# Shaping a minibinder against shikimate kinase

The binder covers a mixed surface on shikimate kinase from Acidobacteriota: helices bearing acidic, basic and hydrophobic side chains, bordered by glycine-rich loops. It is a 93-residue minibinder that meets this surface with three helices.

Target sequence: MSGPYSTRPVFLIGFMGAGKTSAGKALARRLNWKFFDLDDLIEQYEQASVAVIFSRVGESGFRQIESAVLRQLLEMNHQNSVIALGGGTFVQSQNRDLLSQAGAITVLLDAPVEELARRCEVEGGGRPLAQDKEKFNQLFASRREAYELARFRIQTAGKTVENVAAEIEELLMGLTPEAGETS

Starting binder: MEEKKEEEKELIKELEKDLEEMEEDIETKKFDTLREAKRAASMYLEFVEVLAELMKESGGGSEEAVEEFFERAREFMKIFEKQIEETDEREKQ

Co-folded model of the target and the binder:
């Protein structure tokens, strides 16, 4: 149900394995909002999987498609929506600019590096890229810098999907997008 | 500063080896579901992108080296295309 807090779209940011989709769906359900996954939208527009898209157009082409889809999403109807972004989306400065200009609420789902690595190993069906926590952290260091530009951060370690969603909801209820208008 | 750059270059070499091992595992992997196969492809792509970002930051590779790395990854993603098609067919049975 709508309440006295902002109806601006909420964008979930984080590495793969951070739980963006599950937490995003849970949050959308709690708010009675719509949920979108940007990669799903990209696949819908392109009528191909992300793997196929990347193999055909390369990294640069994929980023152009990604930014175009994000722009369209922001121009359509951005109220009352929770959007999960791909791991590289927020890293692109052009996408951060689009989100900033739209006044989007950005929330980093932050998990300990060891938990992210373990989830990647189990769910990806492959061996972890780094066995050393420090090496894995260095691998993601540049993305962490970009992720920290998100307006808010939620630590997800040891929390259920529902607890994470509730924490984000509480964050939204405690803040207004415009200073001094609500408290 | 320069010590961090040398450490990053060594890290890049280790991560490139880890990526090659991941690629070998993927080449023989038989995914149970389409969702699993697509998730693996997305995870592989994210690792590739992050490693390329680290290569750019460290100065450990020229723009040409990073481009060549992406081209190799692009070619490997065709294996995922085949695996996704094969998994889709099995899942419908």
């Amino acid at each position: 149900m709508s309440g006295p807090y902002s109806t601006r779209p909420v964008f979930l940011i984080g590495f793969m394995g951070a739980g963006k989709t599950s937490a995003g769906k849970a949050l959308a359900r709690r708010l009675n909002w719509k949920f979108f996954d940007l990669d799903d939208l990209i696949e819908q527009y392109e009528q191909a999987s992300v793997a196929v898209i990347f193999s055909r157009v390369g990294e640069s082409g994929f980023r152009q498609i990604e930014s175009a889809v994000l722009r369209q999403l922001l121009e359509m109807n951005h109220q009352n929506s929770v959007i999960a972004l791909g791991g590289g989306t927020f890293v692109q400065s052009q996408n951060r600019d689009l989100l900033s200009q739209a006044g989007a609420i950005t929330v980093l789902l932050d998990a300990p590096v060891e938990e992210l690595a373990r989830r990647c190993e189990v769910e990806g069906g492959g061996r972890p890229l780094a066995q050393d926590k420090e090496k894995f952290n260095q691998l993601f260091a540049s993305r962490r810098e970009a992720y920290e530009l998100a307006r808010f951060r939620i630590q997800t370690a040891g929390k259920t999907v529902e607890n994470v969603a509730a924490e984000i909801e509480e964050l939204l209820m405690g803040l207004t997008p415009e200073a001094g208008e609500t408290s | 500063m320069e010590e961090k750059k040398e450490e990053e270059k060594e890290l890049i070499k280790e991560l490139e080896k880890d990526l090659e091992e991941m690629e070998e595992d993927i080449e023989t992997k038989k995914f149970d579901t389409l969702r699993e196969a697509k998730r693996a492809a997305s995870m592989y792509l994210e690792f590739v992108e992050v490693l390329a970002e680290l290569m750019k930051e460290s100065g450990g590779g020229s723009e040409e080296a990073v481009e060549e790395f992406f081209e190799r990854a692009r070619e490997f993603m065709k294996i995922f295309e085949k695996q996704i098609e094969e998994t889709d067919e099995r899942e419908k049975q």

Nothing here is measured; all structures and effects on binding are computed. Each mutant is compared with the parent, meaning the best design so far, and all changes are in the binder.

## Glu21 to Gln

This change is predicted to be affinity-neutral. Glu21, on helix 1, forms a salt bridge with target Arg127, while glutamine finds no lasting partner. The binder's Asp25 also loses its bridge to that arginine, suggesting that both pairs are dispensable. The parent stays.

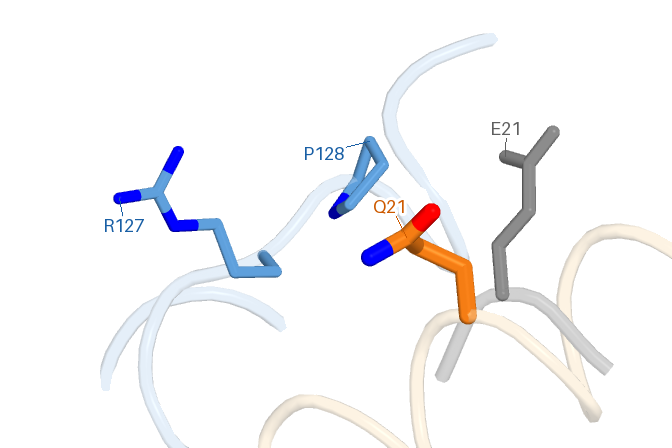
Glu21 to Gln beside target Arg127 and Pro128, with the old side chain gray, the new one orange and target residues blue. Dashes in these pictures mark polar contacts in a single prediction; some don't hold up in repeat predictions, and the text doesn't count them.

## Glu57 to Gln

With glutamine at 57, modelled affinity holds steady. Either side chain on helix 2 only grazes target Ser142, so the charge probably contributes little. Glu57 remains.

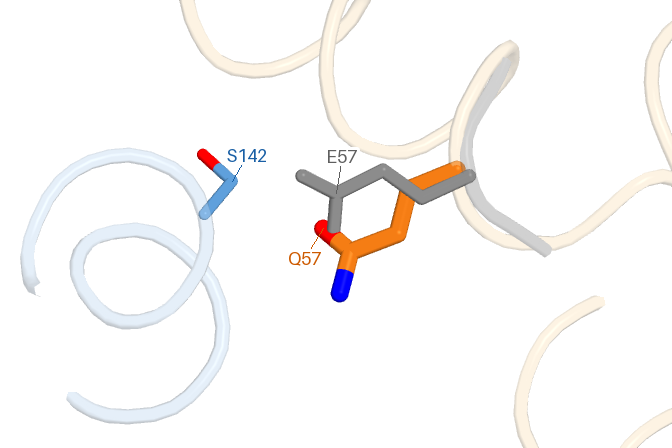
Glu57 to Gln beside target Ser142.

## Phe47 to Gln and Leu54 to Tyr

Together, these helix 2 changes improve predicted affinity. Phe47 rests against target Leu129 and Leu139. Glutamine keeps the first contact, reaches target Met16 and Pro128, and hydrogen bonds to the backbone of target Arg127 and Leu129. Tyr54 lies against target Gln138 and Leu139, whereas leucine has no stable contact.

An amide can satisfy exposed loop backbone, and a larger ring can span a gap, so either change could be responsible. Both are carried forward.

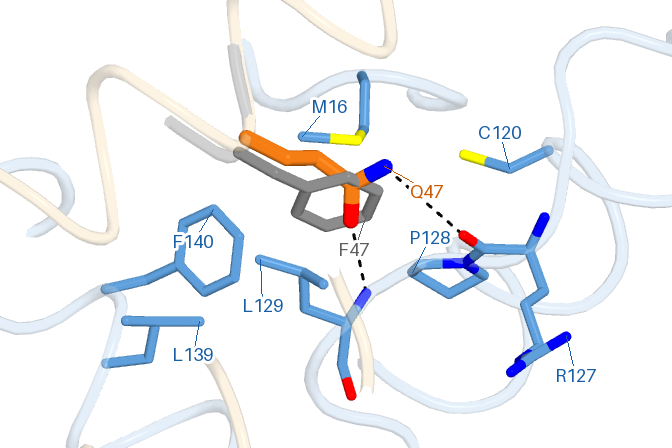
Phe47 to Gln among target Met16, Arg127, Pro128, Leu129 and Leu139.

## Met43 to Asp

The prediction classes this mutant as affinity-neutral. Met43, on helix 2, touches target Cys120, Gly125 and Gly126; the shorter aspartate touches target Met16 instead. Methionine's reach appears unnecessary, though the parent keeps it.

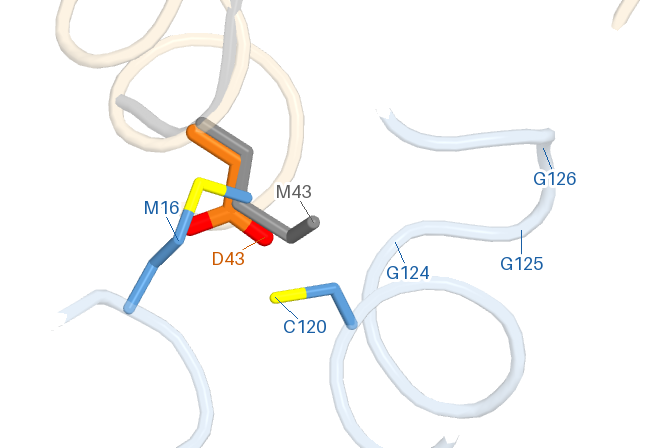
Met43 to Asp near target Met16, Cys120, Gly125 and Gly126.

## Ser42 to Arg and Arg74 to Gln

According to the prediction, this pair makes the binder better at holding the target. Ser42, on helix 2, hardly reaches target Asp39. Arginine forms a salt bridge with it and lies against target Val50 and Phe62, although it also approaches the positive target Arg63. On helix 3, Gln74 keeps arginine's hydrogen bond to the backbone of target Ser55 but loses the one to target Arg56.

The new charge pair is a plausible cause, but neither change is tested alone. This mutant becomes the parent.

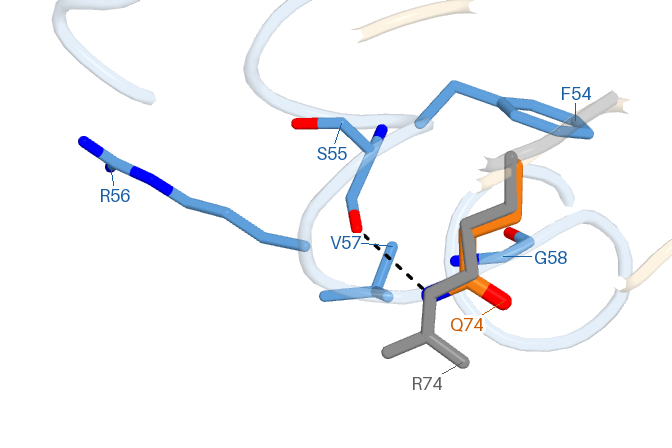
Arg74 to Gln alongside target Phe54 through Gly58.

## Glu53 to Asp

In silico, shortening this helix 2 side chain should not alter affinity. Both acids form a salt bridge with target Arg143, which apparently accommodates either length. Glu53 stays.

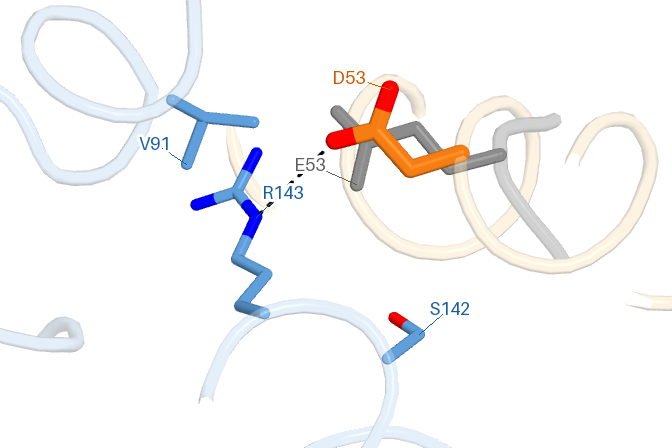
Glu53 to Asp near target Val91, Ser142 and Arg143.

## Glu49 to Gln

This change is computed to be affinity-enhancing. Glu49, on helix 2, forms salt bridges with target Arg63 and Arg143, but sits close to the negative target Glu59. Glutamine gives up the bridges and hydrogen bonds to target Glu59 and Arg63.

A neutral amide both donates and accepts hydrogen bonds, which suits a site of mixed charge. Relief of repulsion probably outweighs the lost bridges. Gln49 joins the parent.

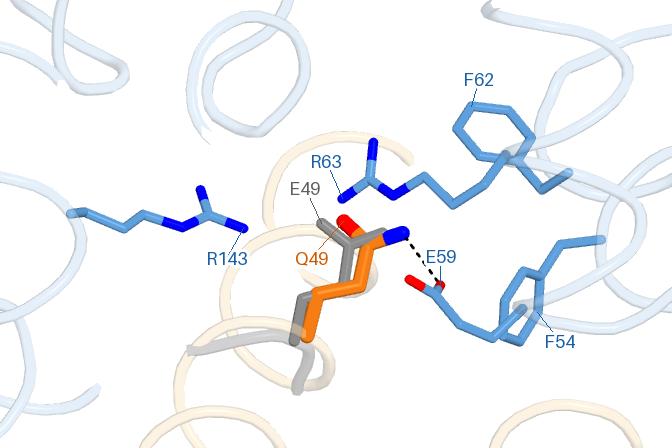
Glu49 to Gln among target Glu59, Arg63 and Arg143.

## Glu46 to Pro

With proline at 46, predicted affinity goes down sharply. Glutamate touches target Met16 and pairs with target Arg143; proline holds neither. Lacking a backbone amide hydrogen, proline may also distort helix 2. Contacts from the binder's Leu11 and Leu15 disappear too, consistent with a wider disturbance. The change is discarded.

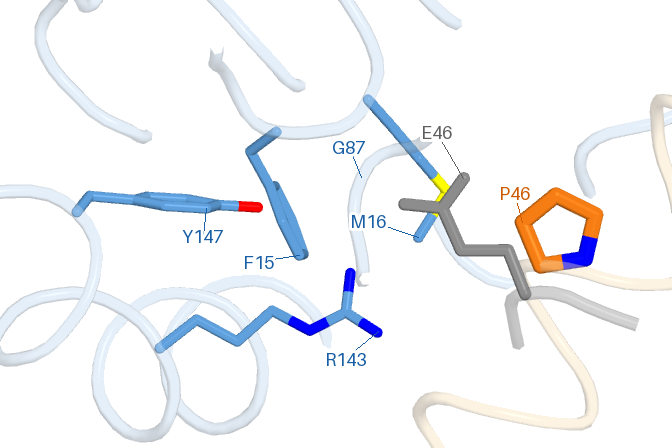
Glu46 to Pro near target Met16, Gly87 and Arg143.

## Val50 to Ala

Trimming this helix 2 residue leaves expected affinity as it is. Valine contacts target Leu139, Phe140 and Arg143, while alanine retains only Phe140. The contacts do not explain why this loss is tolerated. Val50 stays.

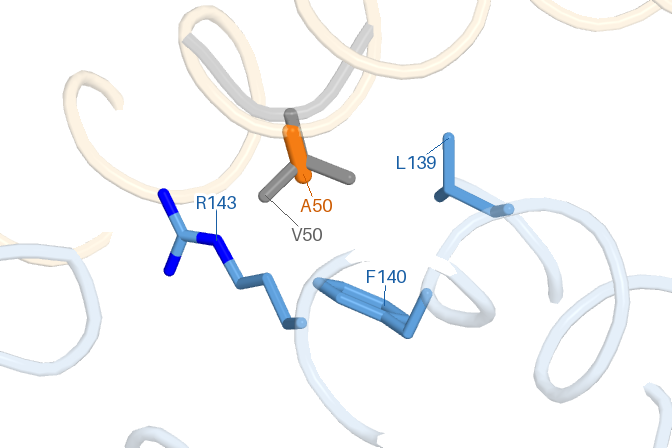
Val50 to Ala facing target Leu139, Phe140 and Arg143.

## Met43 to Asp and Val50 to Ala

The double mutant is classed as neutral for predicted affinity. Asp43 keeps target Met16 but loses target Cys120 and the neighbouring loop. Ala50 touches target Leu139 and Phe140 but loses target Arg143. Even together, these positions seem to tolerate smaller side chains. Neither change is kept.

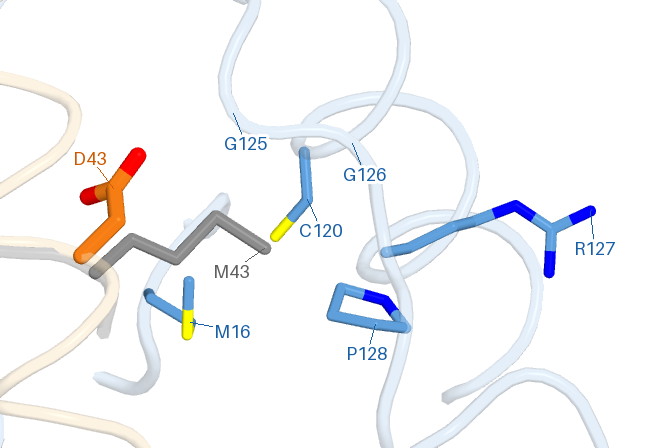
Met43 to Asp beside target Met16, Cys120 and Gly125 through Pro128.

## Leu45 to Trp

Tryptophan at 45 is predicted to make the binder far worse at holding the target. Both residues contact target Phe54 from helix 2, but the binder's Arg42 loses its bridge to target Asp37, and its Gln49 loses the hydrogen bond to target Glu59. The bulky indole may crowd a site that leucine already fills. The parent stands.

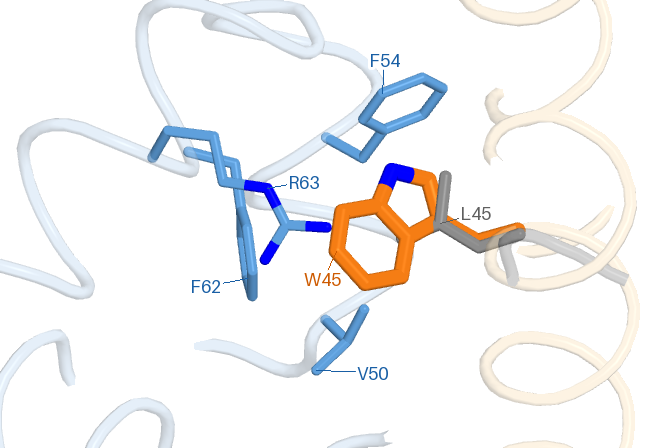
Leu45 to Trp among target Val50, Phe54, Phe62 and Arg63.

## Glu36 to Gln and Gln74 to Leu

In the model, these changes should lower affinity. Position 36, on helix 2, only brushes target Gly124 either way. Leu74 still touches target Phe54 and Ser55, but loses target Gly58 and the hydrogen bond to the Ser55 backbone. Both arginine and glutamine supply that bond, making its loss a plausible cause, though the changes are not separated. Both are dropped.

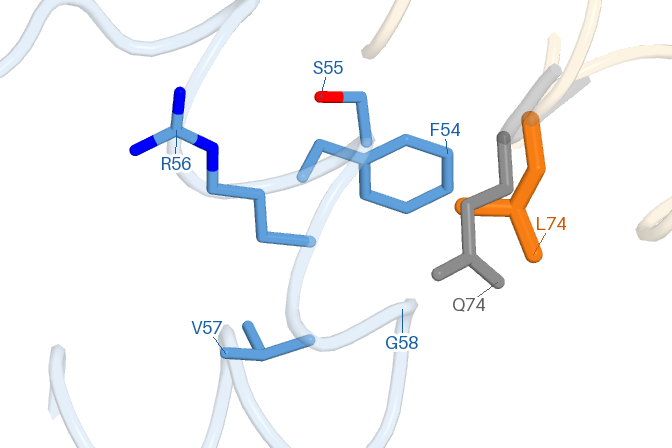
Gln74 to Leu alongside target Phe54 through Gly58.

## Glu53 to Asp alongside Gln49

On the current parent, Glu53 to Asp is again predicted to be affinity-neutral. The salt bridge to target Arg143 survives, so either length seems adequate even with position 49 uncharged. Glu53 remains.

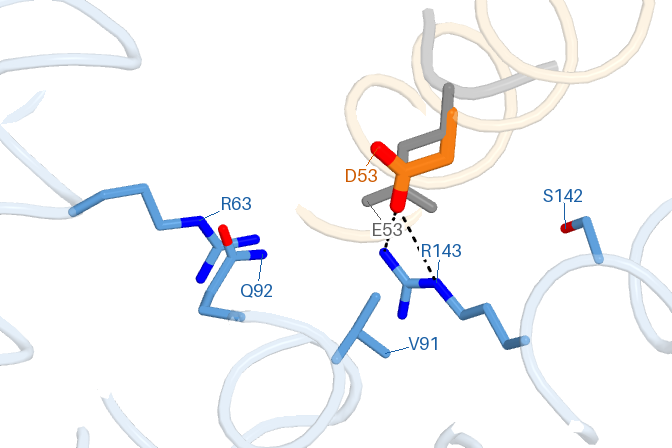
Glu53 to Asp near target Arg63, Ser142 and Arg143.

## Gln47 to Asp and Glu81 to Ala

Under these changes, computed affinity holds steady. Asp47 trades a hydrogen bond to the backbone of target Leu129 for a salt bridge with target Arg127. On helix 3, Ala81 loses a hydrogen bond to target Ser55, but touches target Ala51 as well as Val52. Gains and losses may cancel, or all may be small. The parent is unchanged.

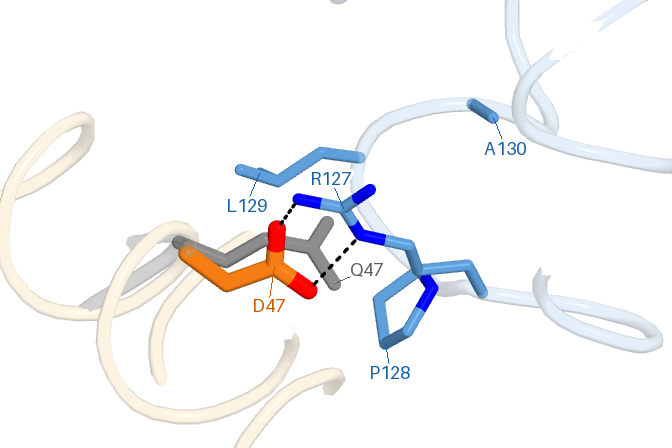
Gln47 to Asp beside target Arg127 through Ala130.

## Glu57 to Val

Valine at 57 leaves predicted affinity about where it is. In this parent, Glu57 hydrogen bonds to target Ser142, which valine scarcely reaches. As with glutamine earlier, little seems to depend on this position. Glu57 is retained.

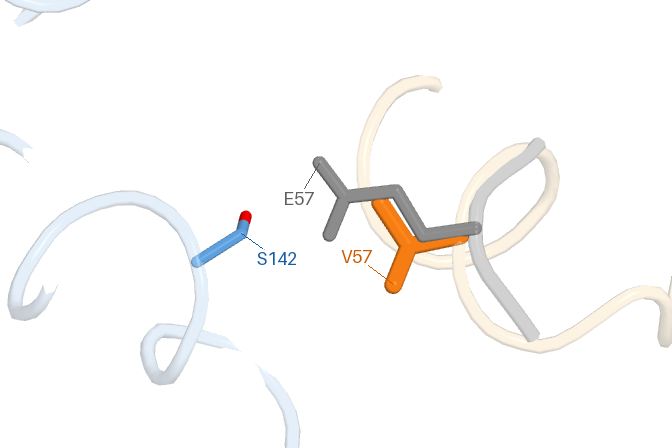
Glu57 to Val beside target Ser142.

## Arg42 to Gln and Lys78 to Gly

The prediction classes this mutant as strongly affinity-reducing. In the parent, Arg42 forms salt bridges with target Asp37, Asp40 and Glu43, while Lys78 only skims target Ser55. The mutant cannot be placed reliably on the target, so its contacts are unknown. Removing the charge may release an anchor, and flexible glycine may destabilize helix 3. Neither change is kept.

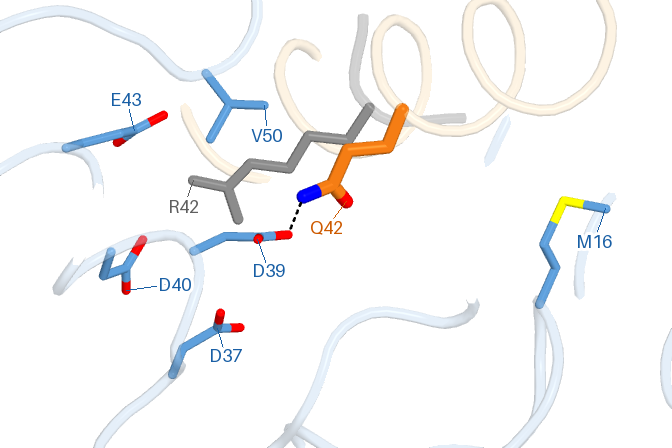
Arg42 to Gln with target Asp37, Asp39, Asp40 and Glu43.

## Arg42 to Tyr and Gln47 to Tyr

According to the prediction, these tyrosines make the binder worse at holding the target. Tyr42 hydrogen bonds to target Asp39 but forfeits arginine's salt bridges. Tyr47 rests on target Leu129 and Leu139, like the original phenylalanine, without glutamine's backbone hydrogen bond. Either loss could matter, and the parent stays.

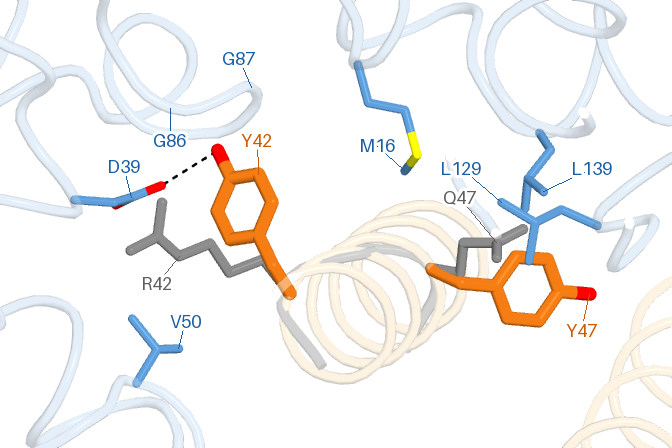
Arg42 to Tyr and Gln47 to Tyr with target Asp39, Val50, Leu129 and Leu139.

## The resulting design

The best design carries Ser42 to Arg, Phe47 to Gln, Glu49 to Gln, Leu54 to Tyr and Arg74 to Gln. It is predicted to bind far better than the start, with a confidently modelled interface.

Final binder: MEEKKEEEKELIKELEKDLEEMEEDIETKKFDTLREAKRAARMYLEQVQVLAEYMKESGGGSEEAVEEFFERAQEFMKIFEKQIEETDEREKQ

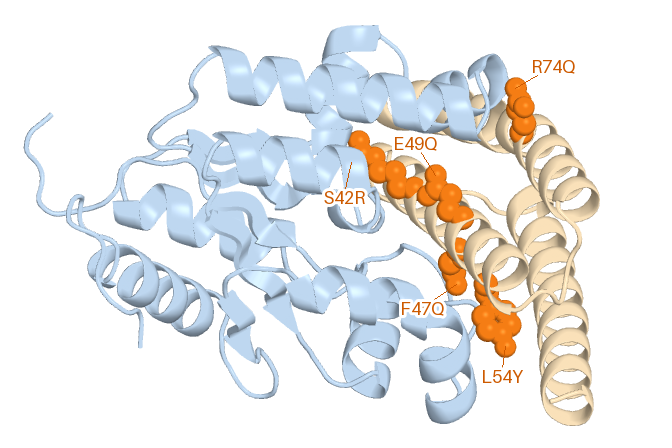
The final complex, with the target pale blue, the binder pale orange and side chains that differ from the start as orange spheres.

## What this target wants

The predictions favor an interface centred on helix 2. The clearest single-change evidence supports a neutral amide at 49 between target Glu59 and Arg63, and leucine rather than tryptophan at 45 against target Phe54. Paired changes point to arginine at 42 facing the target's acidic cluster, a polar residue at 47 for the loop around target Leu129, tyrosine at 54 against target Leu139, and a hydrogen bond donor at 74 for the backbone of target Ser55.

Acids at binder positions 46 and 53 pair with target Arg143, while hydrophobic residues on helices 1 and 3 flank the site. Binder positions 21, 43, 50 and 57 tolerate the changes tried. The predictions disfavor proline at 46 and extra bulk at 45, and, less separably, losing the charge at 42, the donor at 74 or a helix-friendly residue at 78.